Nanobody substitutions against a CARD domain-containing protein from Cyanobacteriota

Target sequence: MNASTLRQLWSLIEDTHTNILLEVNDAELIQQLLRRLENQKLISSEEMKVIRAYISSRLPLIRDLAMLRRGCT

Starting nanobody: EVQLVESGGGLVQPGGSLRLSCAASGFTFSSYHMGWFRQAPGQEREFVALITGGRGATDYSDSAKGRFTISRDNAKNTVYLQMNSLKPEDTGVYFCAAIGRSGFLYDPDEYDYWGQGTQVTVSS

Here is the predicted structure of the unmutated complex.
């Protein structure tokens, strides 16, 4: 996954409502993030597999950042 | 006054190990995200590892994954980087950085506080 796609993905995560990042189950959160990324750019099926695995392995990180985003301010 | 002070750098042979420490003061350490970055001469600062506040979720650069381990001790206000299986390409100045807000934690420009750096040299 290239640096541009990585920045786009994390920008989408930052723009996602905190409640969604914390309360939606793993599979549904992965699907919502992938759908939104596809709406922003063309992604090959091979690239989609890489991005899905990336998100899946980082769900604890994504949820931790969301929790602190809500609690830090 | 916020301070981050790195230590533990040095000269090591390829395949060797080092453990870096970063002592923090002047902010609520447990709520801050911490990162390790490195910079070789003539290069931009490069992401190595991050650890979140709260639950301490971690991530690593591709080059660090499987060899380096970031950890934190909130009671001691210290973040660590255990570096194993060191290679000559790991040579550089290693920086500890802190950010207390949301952001793109892989980008050094997002971090608000920085240490002075500690030199790591891997050569035979």
């Amino acid at each position: 996954m290239n640096a541009s796609t990585l920045r786009q993905l994390w920008s989408l995560i930052e723009d996602t409502h905190t409640n969604i990042l914390l309360e939606v189950n793993d599979a549904e959160l992965i699907q919502q993030l992938l759908r939104r990324l596809e709406n922003q750019k063309l992604i090959s099926s091979e690239e989609m597999k890489v991005i899905r695995a990336y998100i899946s392995s980082r769900l604890p990180l994504i949820r931790d950042l969301a929790m602190l985003r809500r609690g830090c301010t | 006054e916020v301070q981050l002070v790195e230590s533990g750098g040095g000269l090591v042979q390829p395949g060797g190990s080092l453990r870096l420490s970063c002592a923090a003061s002047g902010f609520t350490f447990s709520s801050y995200h911490m990162g390790w970055f490195r910079q070789a001469p003539g290069q931009e600062r490069e992401f190595v590892a991050l650890i979140t506040g709260g639950r301490g979720a971690t991530d690593y650069s591709d080059s660090a994954k499987g060899r380096f381990t970031i950890s934190r001790d909130n009671a001691k206000n210290t973040v660590y980087l255990q570096m194993n299986s060191l290679k000559p390409e790991d040579t550089g100045v290693y920086f500890c950085a802190a950010i207390g807000r949301s952001g793109f934690l892989y980008d050094p420009d997002e971090y608000d506080y920085w240490g002075q750096g500690t030199q790591v040299t891997v050569s035979s």

The site is mostly helical. It combines hydrophobic target residues (W10, Y54, P60, L61, L65, M67, L68) with charged ones (E14, R58, D64, R69) and the loop residues G71 and C72. Numbering is sequential along each chain, with no antibody scheme, and residues belong to the nanobody unless marked as the target's.

All structures and outcomes here are computed, so each verdict comes from a prediction and not from an assay. Each mutant is compared with the parent sequence, the best design up to that point.

1. Q: If we introduce D59S and Y106N, should we expect the binder to improve? A: No, expect a large decline. In the parent, D59 in CDR2 forms a salt bridge with target R58, while Y106 in CDR3 rests against target W10 and hydrogen-bonds to target Y54. The mutant cannot be placed reliably. Losing the charge, the ring or both may be responsible.

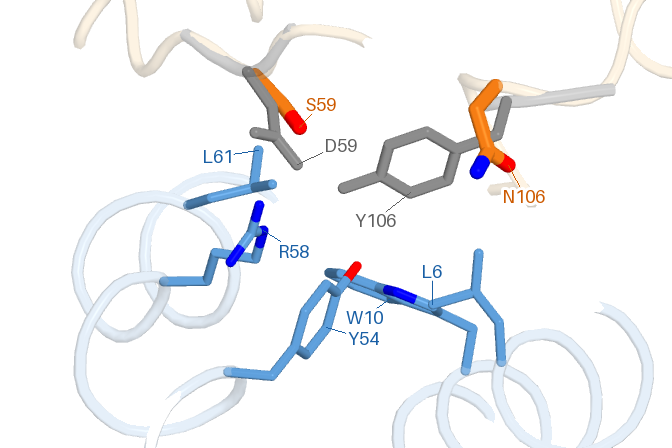
Y106N and D59S are laid onto the parent's pose near target W10, Y54 and R58, with old side chains gray, new ones orange and target residues blue. Only one of the repeated predictions is pictured each time, with dashes for its possible hydrogen bonds; the text follows the consensus of the predictions, so the two can differ.

2. Q: Is binding preserved in the G53K, R55N mutant? A: No, predicted binding is reduced. In CDR2, G53 grazes target D64 and L68, and R55 lies along target M67 and pairs with target D64. The new contacts are uncertain, but asparagine cannot keep that salt bridge, and lysine may crowd the space around residue 53.

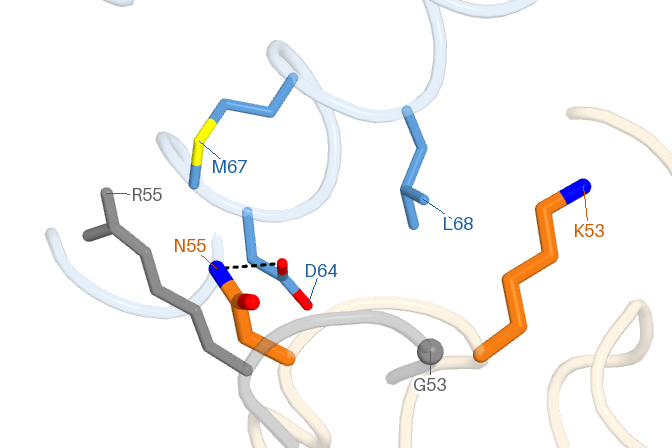
R55N and G53K are shown with target D64, M67 and L68.

3. Q: Is the D59E, G103H mutant an improvement over the parent sequence? A: No, it is predicted to be a large step backward. Glutamate keeps the charge facing target R58 but reaches farther, while histidine adds bulk where G103 in CDR3 brushes target E14. No dependable pose emerges, and either substitution could spoil the fit.

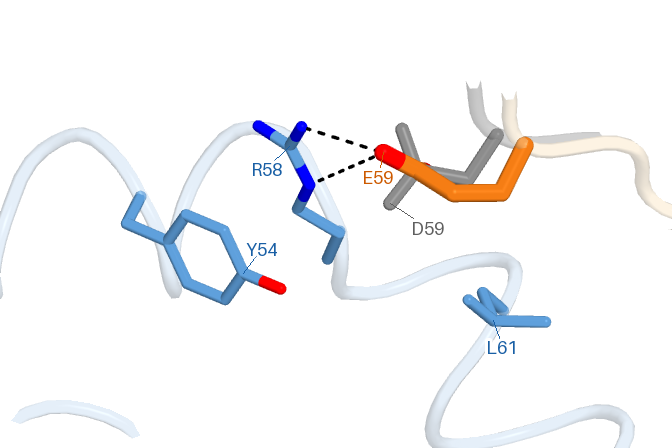
D59E is shown with target Y54, R58 and L61.

4. Q: Should we expect A57K with Y106P to improve the binder? A: No, expect a steep decline. A57 in CDR2 sits against target L61, and its backbone hydrogen-bonds to target D64. Lysine may be too long there, while proline removes the ring beside target W10 and may distort CDR3. The mutant's placement is unresolved.

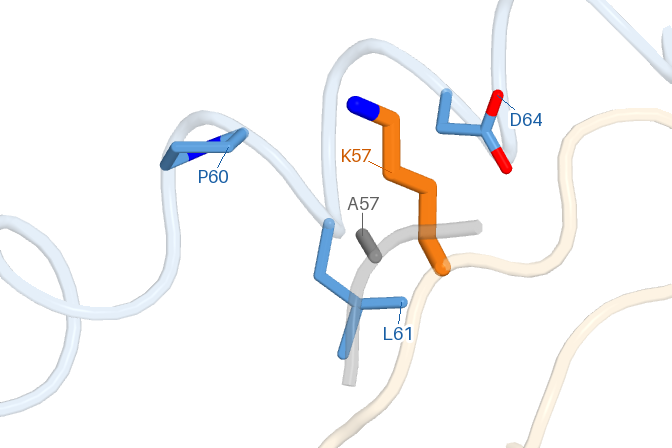
A57K is shown with target P60, L61 and D64.

5. Q: Does binding hold up with R55Y and F104L? A: No, it is predicted to weaken. Tyrosine gives up the salt bridge to target D64, and leucine replaces a CDR3 ring that touches target L6, R7 and W10. Either loss could matter, and there is no trustworthy pose to consult.

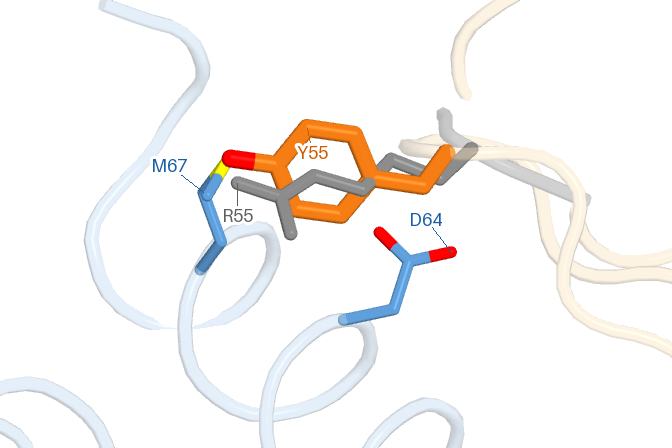
R55Y is shown with target D64 and M67.

6. Q: Does the L50W, G103N mutant improve on the parent sequence? A: No, the prediction is far worse. L50 in CDR2 contacts target L61, where tryptophan may be too bulky. Asparagine may also restrict a turn that glycine allows near target E14. Both ideas are tentative without a settled pose.

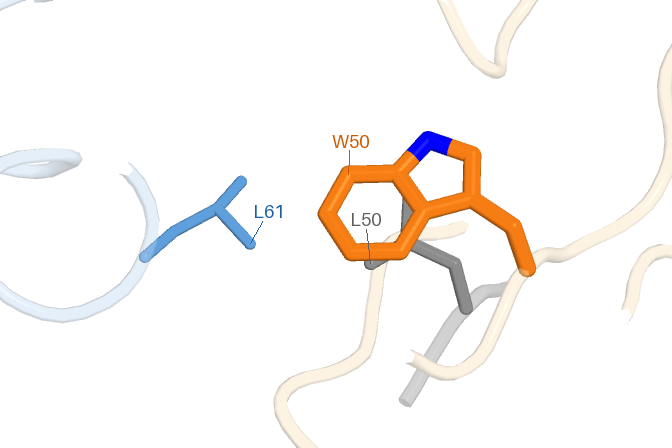
L50W is shown with target L61.

7. Q: If we introduce D59T and Y106R, should we expect a gain? A: No, expect a large decline. Threonine cannot form the salt bridge to target R58, and arginine puts a positive charge in place of the ring against target W10. The mutant has no reliable pose, and the two effects cannot be separated.

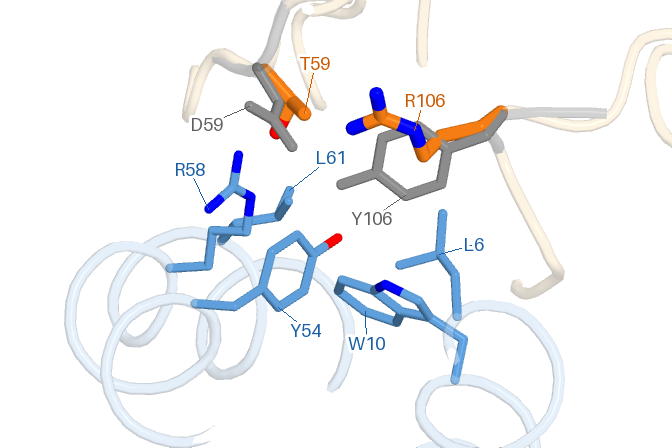
Y106R and D59T are laid onto the parent's pose near target W10, Y54 and R58.

8. Q: Is binding preserved in the A57T mutant? A: Yes, it is predicted to be preserved and improved. Threonine keeps the contact with target L61, adds packing against target P60 and D64, and hydrogen-bonds to that aspartate, although T52 stops packing against it. A small side chain with both a methyl and a hydroxyl seems to suit this partly polar spot. A57T is carried forward.

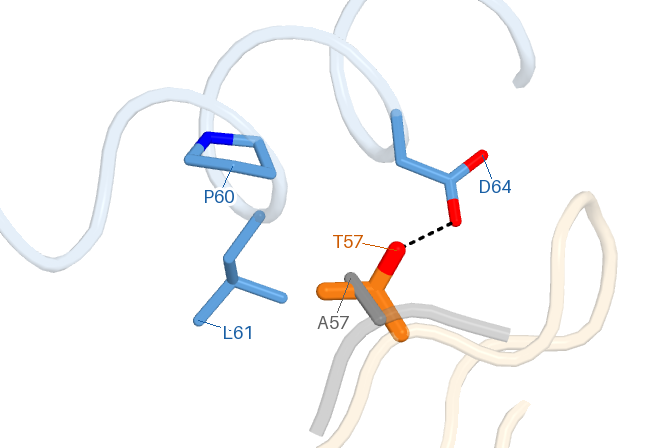
A57T is shown with target P60, L61 and D64.

9. Q: Is the S102H, L105S mutant an improvement over the parent sequence? A: Yes, a predicted improvement. In CDR3, S102 hydrogen-bonds to target E14 and touches target R69, whereas H102 only skims target L68. L105 contacts target L65, whereas S105 has no lasting partner. Meanwhile F104 leaves target L6 and gains target L61 and L65, and H33 and T52 lose packing against target L68 and L65, respectively. Better seating of F104 may outweigh the losses. Both substitutions are carried forward.

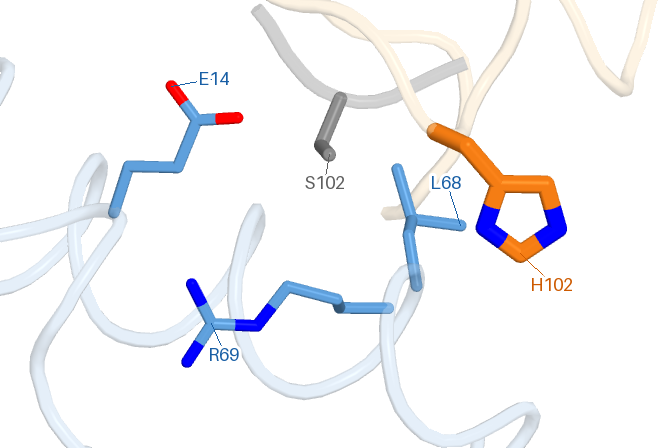
S102H is shown with target E14, L68 and R69.

10. Q: Should we expect F104Y to improve the binder? A: No, expect a sharp decline. F104 now nestles among target W10, L61 and L65. The mutant cannot be placed with confidence, but its added hydroxyl is probably costly to bury in this hydrophobic patch.

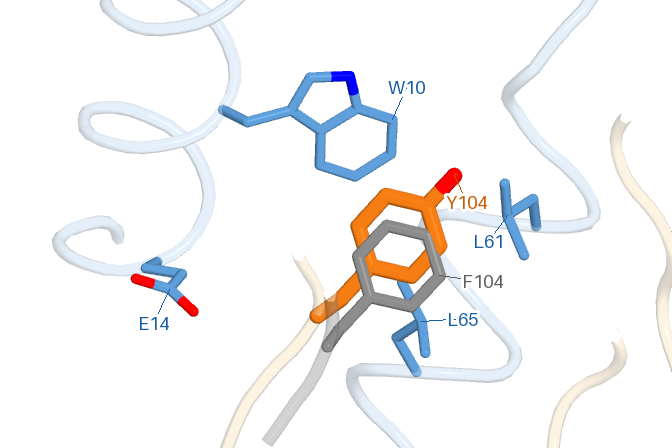
F104Y is shown with target W10, E14, L61 and L65.

11. Q: Is binding preserved with H102S? A: Yes, predicted binding is essentially unchanged. Histidine only brushes target L68, and the restored serine makes no persistent contact. This suggests that L105S accounts for the gain in mutant 9. The parent sequence keeps H102.

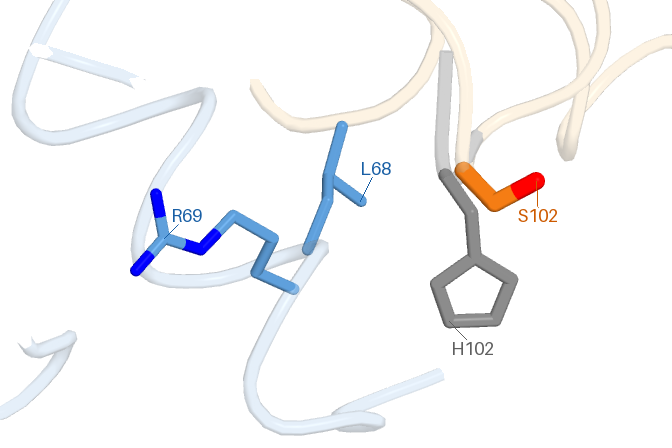
H102S is shown with target L68 and R69.

12. Q: Does the G56R, Y106W mutant improve on the parent sequence? A: No, it is predicted to be much worse. G56 in CDR2 lightly touches target D64, and Y106 leans on target W10. Both substitutions add bulk that may not fit, though no clear pose shows how.

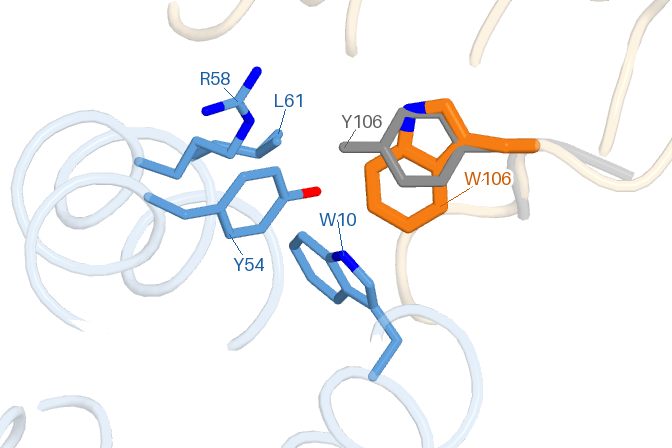
Y106W is laid onto the parent's pose near target W10, Y54, R58 and L61.

13. Q: If we introduce Y106W alone, should we expect improvement? A: No, expect a large decline. Tryptophan retains the contact with target W10 and adds target L6 and R7, while H33 regains target L68. These extra contacts do not explain the result, but an aromatic ring alone is evidently not enough here.

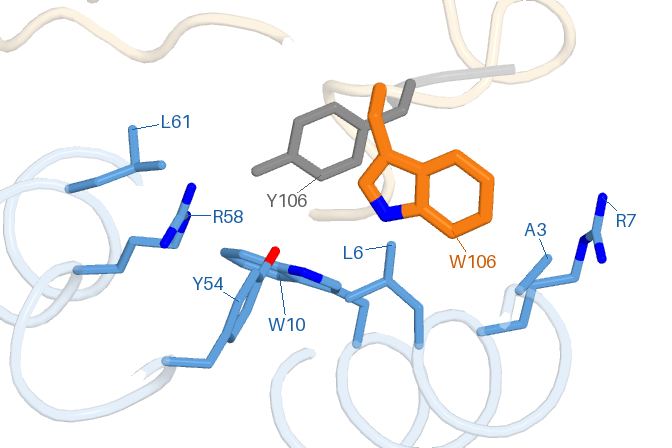
Y106W is shown with target L6, R7, W10 and Y54.

14. Q: Is binding preserved in the R101G, Y106H mutant? A: No, predicted binding is greatly reduced. R101 in CDR3 only grazes target L68, but glycine could loosen the loop. Histidine offers target W10 a smaller, more polar ring. The new contacts are unresolved, and either substitution may contribute.

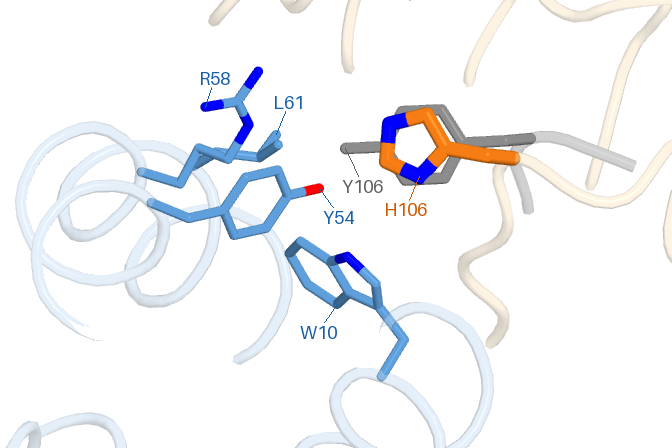
Y106H is shown with target W10, Y54, R58 and L61.

15. Q: Is the F104W, E110D mutant an improvement over the parent sequence? A: Yes, an improvement is predicted. W104 meets target W10, L61 and L65, as F104 does, while neither acidic residue at 110 in CDR3 makes a stable target contact. T52 regains target L65, and R101 settles against target L68. The larger ring may fill the patch better, but neither substitution is tested alone. Both are carried forward.

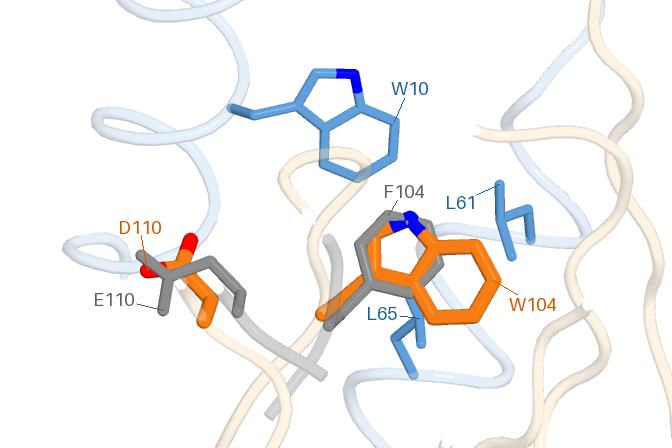
F104W and E110D are shown with target W10, L61 and L65.

16. Q: Should we expect G56R alone to improve the binder? A: No, expect a large decline. Glycine is barely in contact with target D64. Arginine brings a complementary charge, yet the mutant has no convincing pose. The loop may need glycine's small size or backbone freedom.

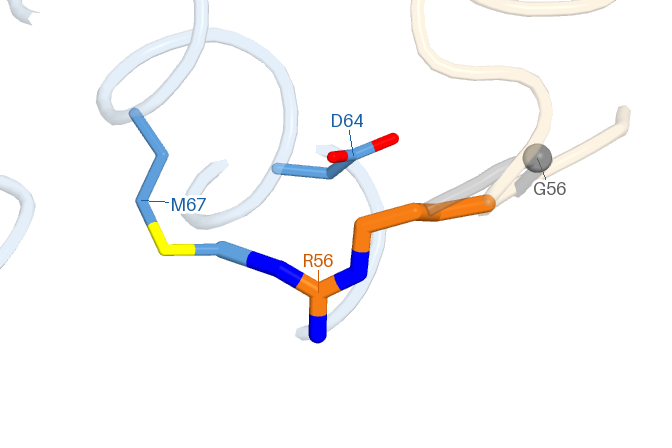
G56R is shown with target D64 and M67.

The best design is mutant 15, carrying A57T, S102H, F104W, L105S and E110D. It is predicted to be far better than the start, with moderate confidence in its modelled interface.

Final nanobody: EVQLVESGGGLVQPGGSLRLSCAASGFTFSSYHMGWFRQAPGQEREFVALITGGRGTTDYSDSAKGRFTISRDNAKNTVYLQMNSLKPEDTGVYFCAAIGRHGWSYDPDDYDYWGQGTQVTVSS

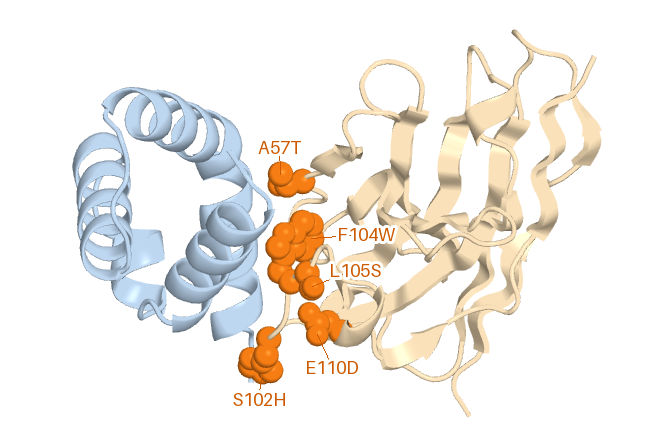
The final complex shows the target in pale blue and the nanobody in pale orange, with side chains that differ from the start as orange spheres.

Against this target, the predictions favor two aromatic anchors in CDR3: tryptophan or phenylalanine at 104, against target W10, L61 and L65, and tyrosine at 106, against target W10. Serine appears preferable to leucine at 105, while 102 accepts histidine or serine. H33 and R101 add contacts with target L65 and L68, respectively.

In CDR2, they favor threonine at 57, which joins T52 and R55 around target D64, and they retain D59 opposite target R58. The case for keeping L50, G53, R55, D59, R101 and G103 is less direct, because each changes only alongside another residue. The clearest substitutions to avoid are F104Y, Y106W and G56R, each of which sharply lowers predicted binding on its own.